Substitutions in a minibinder against a Bacillaceae PRD domain-containing protein

A methionine flanked by histidines marks the largely helical site considered here on the target, a PRD domain-containing protein from Bacillaceae. A 69-residue minibinder meets this site with two helices and the loop between them. All structures and binding outcomes below come from a structure prediction model, and none has been measured in an assay.

Target sequence: MKLEEYIERLRILLEQEVITTKSYEVALEAYNELLKVLNKTEVTQAEMLFTHLPMALTRINNEYIVEGPVKEIVDEIMNSKHFAIAKSQVDIIEENWGNVLPQGEKDFLYLHYTTVLDLNL

Starting binder: MSERNRIMNKLALEAFKEFIDLVSGKPVKLRKMLIRAGLQILMQDVGEYLSKETVNELIRMHDEQMKKN

Modelled complex:
């Protein structure tokens, strides 16, 4: 998916009131940050991550708390060869969000980022 | 169907199909756990916008993966 395609998707979701303006802005910046670390103009097989991210941020804004992934998945994420990069990407999202993200939501983001990084690096 | 719902149904199917492919190289136990978690997350994210037909297809895709070794 190219940046222009993602912008169009986010614009539609915002227009249809599925996501908030803040979620739109933070998700768009996250996509740009991933392109930067990959040194690419598009990201392969990131549809789940970039569908999830703006929805998760909007859910957090509405104070809806979800449980994170099970311990076995968390352990696998922590052992991923790209976990350090995944963590730095999620740290950028948290900084741009302006508030601490719930740990369960961060763990799902780590899951998505590590699986995407495994393919694109 | 509304434009929103049409978009969300398409996104859900494409995202889940792509995610199954993305994790296909993982050990069998981990792959099945990831696909189960992926379906749960997707339903939390967009489930309210999905048609019955889309939900049934997502479940079918999930169940097909649970049968593989």
């Amino acid at each position: 998916m190219k940046l222009e395609e993602y912008i169009e998707r986010l614009r539609i979701l915002l227009e249809q009131e599925v996501i908030t303006t803040k979620s739109y802005e933070v998700a768009l910046e996250a996509y740009n940050e991933l392109l930067k670390v990959l040194n690419k103009t598009e990201v392969t097989q990131a549809e789940m991550l970039f569908t999830h991210l703006p929805m998760a941020l909007t859910r957090i804004n509405n104070e809806y708390i979800v449980e994170g992934p099970v311990k076995e998945i968390v352990d696998e994420i922590m052992n991923s060869k790209h976990f350090a990069i995944a963590k730095s990407q999620v740290d950028i999202i948290e900084e741009n969000w302006g508030n601490v993200l719930p740990q369960g939501e961060k763990d799902f983001l780590y899951l998505h980022y590590t699986t995407v990084l495994d393919l694109n690096l | 169907m509304s434009e929103r719902n049409r978009i969300m149904n398409k996104l859900a199917l494409e995202a889940f199909k792509e995610f199954i492919d993305l994790v296909s190289g993982k050990p069998v136990k981990l792959r099945k756990m990831l696909i189960r978690a992926g379906l749960q997350i997707l339903m939390q994210d967009v489930g309210e916008y999905l048609s019955k037909e889309t939900v049934n297809e997502l479940i079918r895709m999930h169940d097909e993966q649970m049968k593989k070794n």

That methionine, target Met48, touches binder Ala15 and Phe19 in the first helix and Leu42 in the second. Nearby, binder Asp45 pairs with target His52 and Arg59. Each trial makes a substitution in the template, meaning the best design so far.

Trial 1, M33Q, scores below the template. In the binder's second helix, Met33 rests against target Glu72 and Ile73. Glutamine keeps both contacts and adds a hydrogen bond to Glu72, which may not compensate for placing a polar amide beside the nonpolar Ile73. Methionine stays.

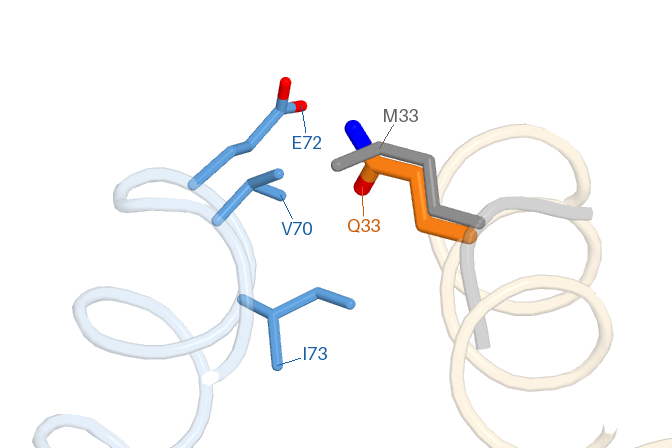
M33Q near target Val70, Glu72 and Ile73, with the old side chain in gray, the new one in orange and target residues in blue. Each close-up shows one of several predicted models, with close polar atoms joined by dashes; the discussion ignores those that don't recur across predictions.

In trial 2, F19T, computed binding goes down sharply. Binder Phe19 lies against target Met48, which the short threonine hardly reaches, so lost hydrophobic packing is a likely cause. Binder Val46 also leaves target Met55, and binder Lys26 switches its salt bridge from target Asp118 to Glu76. The template is unchanged.

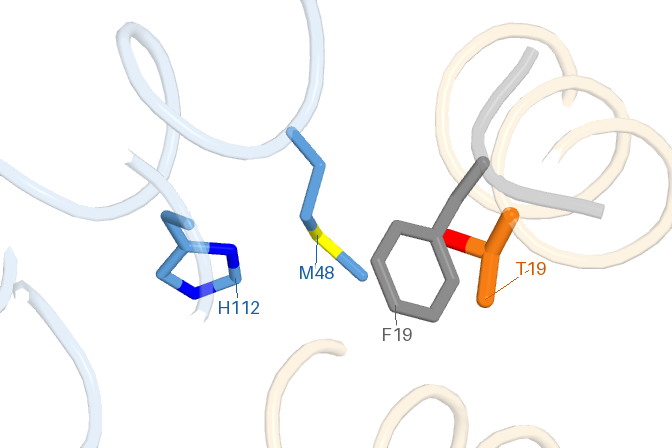
F19T beside target Met48 and His112.

Trial 3, K26Y, is predicted to be beneficial. Lys26, in the binder's loop, forms a salt bridge with target Asp118; tyrosine instead hydrogen-bonds to Asp118 and packs against both it and Thr115. The ring plausibly adds buried surface while preserving a polar link. Binder Phe19 and Val23 gain contacts with target Leu111 and Thr115, respectively, and binder Lys29 gains a salt bridge to target Glu72. K26Y enters the template.

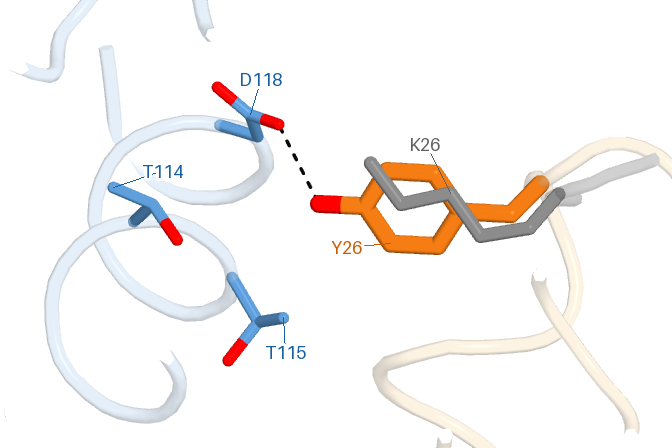
K26Y with target Thr114, Thr115 and Asp118.

Trial 4, D21T, leaves predicted affinity about the same. Aspartate and threonine at this first-helix position both only graze target Gln45, suggesting that the charge matters little. The substitution is not kept.

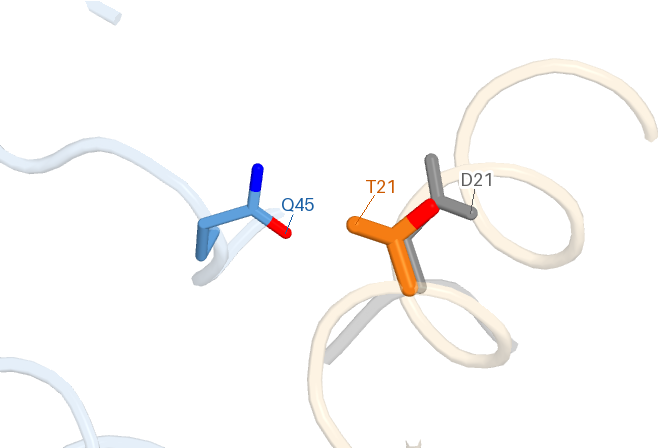
D21T next to target Gln45.

In trial 5, R4A scores about level with the template. Arg4, early in the binder's first helix, touches target Gln16 and Val18, while alanine reaches only Gln16. Binder Gln44 also loses target Val66, but new contacts of binder Glu3 with target Ile12 and binder Leu34 with target Thr115 may offset these losses. Arginine remains.

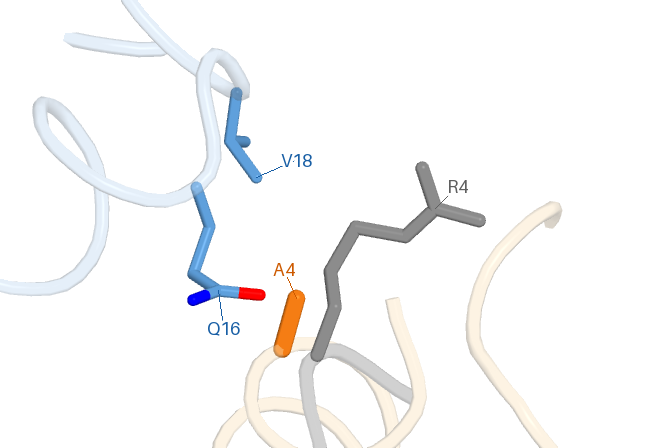
R4A with target Gln16 and Val18.

Trial 6, Y49F, is predicted to be neutral. Either ring at this second-helix position sits against target Val18, so the hydroxyl appears dispensable. The template retains tyrosine.

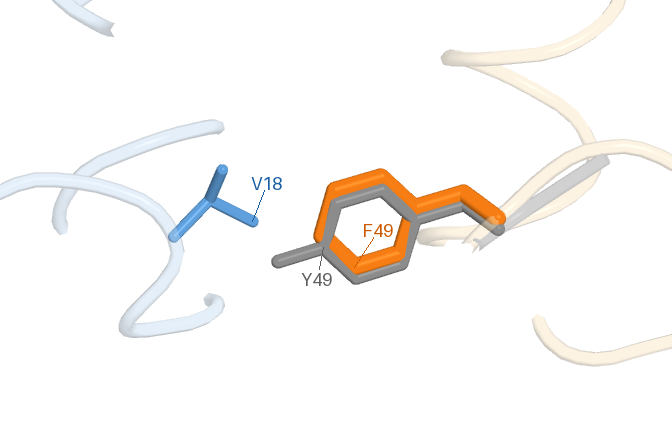
Y49F beside target Val18.

With G38Y in trial 7, the design is far less likely to bind, by the model. Gly38, in the binder's second helix, just brushes target Met48. The variant cannot be placed on the target with confidence, so its contacts offer no explanation, although a large ring may simply not fit here. Glycine is kept.

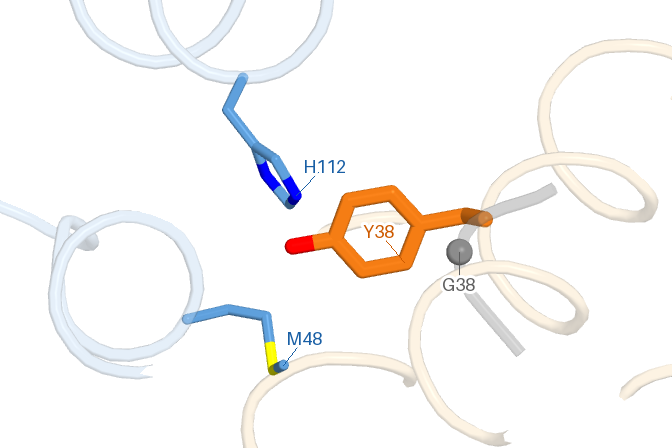
G38Y with target Met48 and His112.

Trial 8, A15L, raises predicted affinity. Binder Ala15 contacts target Glu47 and Met48, and leucine extends that packing to Thr51, probably filling space the methyl group leaves open. Binder Arg4 and Ile7 gain contacts with target Gln16, and binder Met8 with target Val18, while binder Glu18 loses a hydrogen bond to the backbone of target Ala46. A15L is carried forward alongside K26Y.

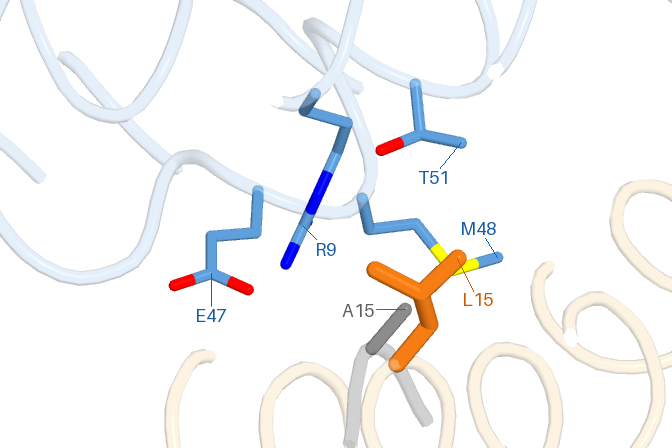
A15L among target Arg9, Glu47, Met48 and Thr51.

Trial 9, Y26F, is predicted to be deleterious. Without its hydroxyl, the binder's loop residue loses the hydrogen bond to target Asp118 and most of its contact with Thr115 and Asp118. Binder Phe19, Leu34 and Gln40 also lose target Leu111, Thr115 and Phe108, respectively. The hydroxyl seems to hold the ring in place, and tyrosine stays.

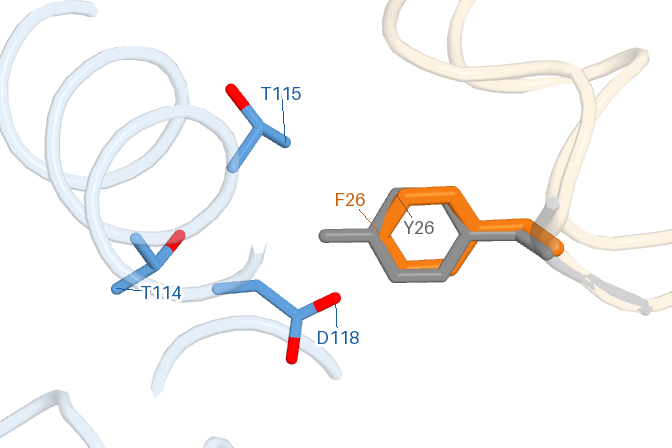
Y26F near target Thr114, Thr115 and Asp118.

In trial 10, R4N lowers computed binding. Like arginine, asparagine touches target Gln16 and hydrogen-bonds to its backbone, but it misses Val18, and the bond from the binder's own backbone to Gln16 disappears. Binder Ile7 parts from target Ile12, and binder Lys29 from target Glu72. Since alanine gives up Val18 without penalty on an earlier template, that contact alone is an unlikely explanation. R4N is dropped.

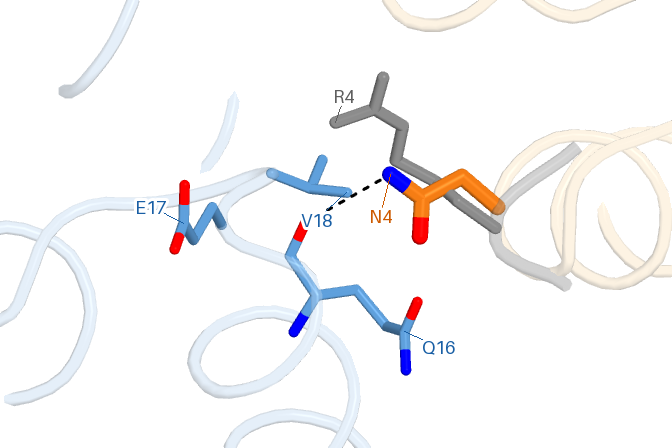
R4N with target Gln16, Glu17 and Val18.

Trial 11, Q44I, makes little difference to predicted affinity. Gln44, in the binder's second helix, touches target Val66; isoleucine touches Arg59 as well, and binder Met8 picks up target Met55. The added packing brings no evident benefit, and the template keeps glutamine.

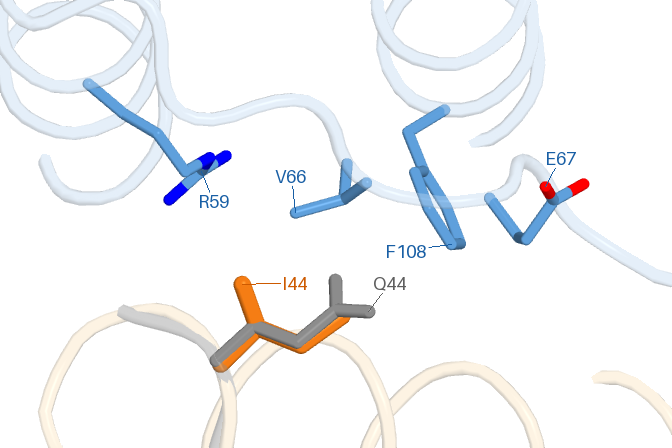
Q44I among target Arg59, Val66, Glu67 and Phe108.

For G38A, in trial 12, computed binding holds steady. The new methyl group settles against target Met48, which glycine only skims. Taken with G38Y, this suggests room for a small side chain but not a bulky one. Alanine is not adopted.

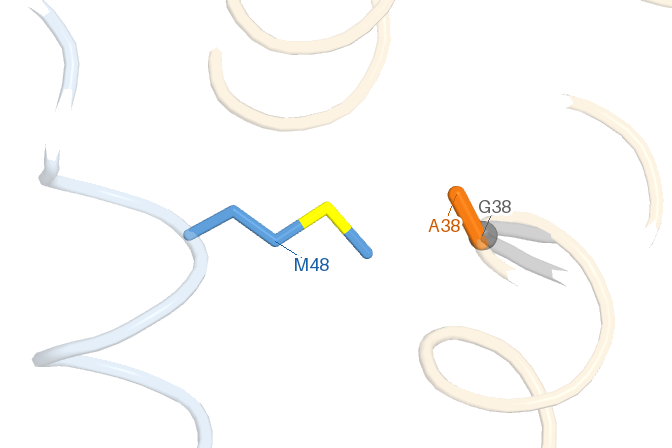
G38A beside target Met48.

In trial 13, A37F scores below the template. Ala37, in the binder's second helix, has marginal contact with target Ile73 and Leu111, whereas phenylalanine engages Pro69, Val70, Ile73 and Phe108. However, binder Phe19 trades target Leu111 for His112, and binder Tyr26 and Leu34 lose packing against target Asp118 and Thr115, respectively. The ring may win its contacts by unseating others, and alanine remains.

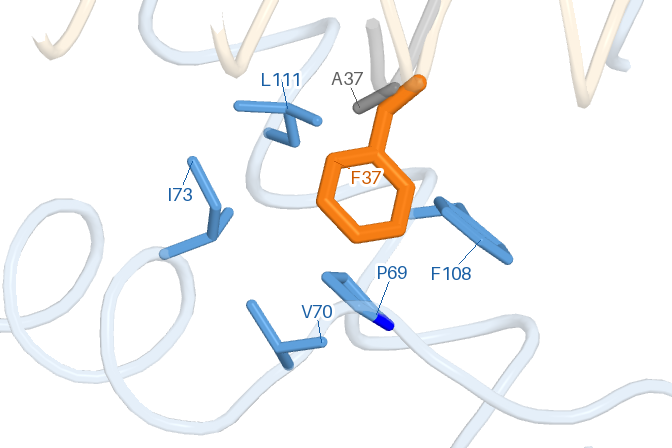
A37F with target Pro69, Val70, Ile73, Phe108 and Leu111.

Trial 14, F19L, gives lower predicted affinity. Binder Phe19 spans target Met48 and Leu111, but leucine makes no lasting contact with the target, and binder Tyr26, Leu34 and Gln40 also lose packing. Together with F19T, this implies that the position needs the ring's reach as well as its hydrophobicity. Phenylalanine is retained.

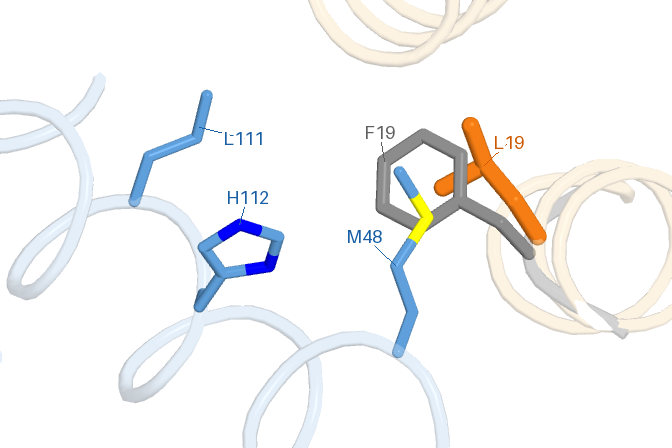
F19L near target Met48, Leu111 and His112.

Trial 15, D45N, is neutral in the prediction. Asparagine keeps the hydrogen bond to target His52 and the contact with Met55, though it no longer packs against His52, and a hydrogen bond to Arg59 replaces the salt bridge. Binder Gln44 gains a bond to the backbone of target Glu67. Hydrogen bonding apparently suffices without the charge, but the template stays as it is.

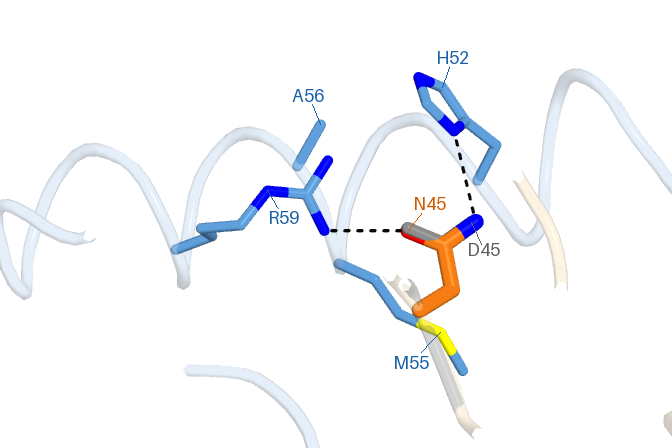
D45N with target His52, Met55, Ala56 and Arg59.

In trial 16, I41S makes the design more likely to bind, by the model. Ile41, in the binder's second helix, lies against target Met48, His52, Phe108 and His112. Serine gives up Met48, still touches Phe108 and hydrogen-bonds to both histidines, whose ring nitrogens probably suit a hydroxyl better than a hydrocarbon. Binder Gln40 gains a bond to the backbone of target Glu67, and binder Met8 and Leu34 reach target Met55 and Ile73, respectively, while binder Leu22 leaves target Gln45. I41S is kept.

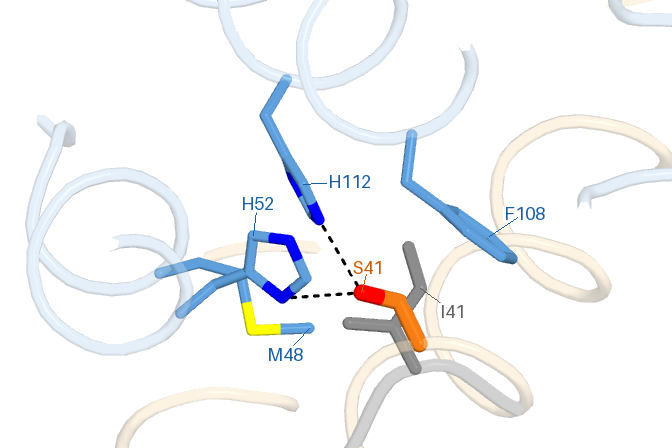
I41S among target Met48, His52, Phe108 and His112.

The best design overall is A15L+K26Y+I41S. Its predicted binding is far above that of the starting binder, and its interface is modelled with confidence.

Final binder: MSERNRIMNKLALELFKEFIDLVSGYPVKLRKMLIRAGLQSLMQDVGEYLSKETVNELIRMHDEQMKKN

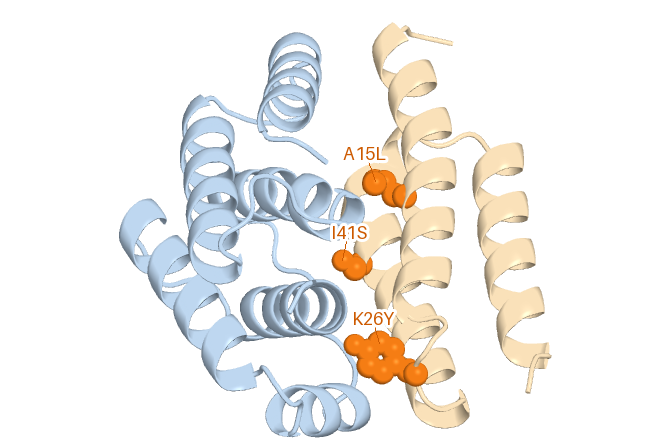
The whole final complex, with the target in pale blue, the binder in pale orange and the side chains of A15L+K26Y+I41S as orange spheres.

Against this target, the predictions favor hydrophobic packing around target Met48, supplied by leucine at binder position 15 and phenylalanine at 19. They favor a small hydroxyl side chain at binder position 41, between target His52 and His112, and tyrosine at binder position 26, covering target Thr115 while bonding to Asp118. Binder position 45 can meet target His52 and Arg59 with either aspartate or asparagine, and methionine is preferred to glutamine at binder position 33.

Binder positions 21, 44 and 49 tolerate the alternatives tried, and position 4 accepts alanine but fares worse with asparagine. The predictions disfavor smaller side chains at 19, loss of the hydroxyl at 26, and aromatic bulk at 37 and especially 38, where small residues appear to let the binder sit close to the target.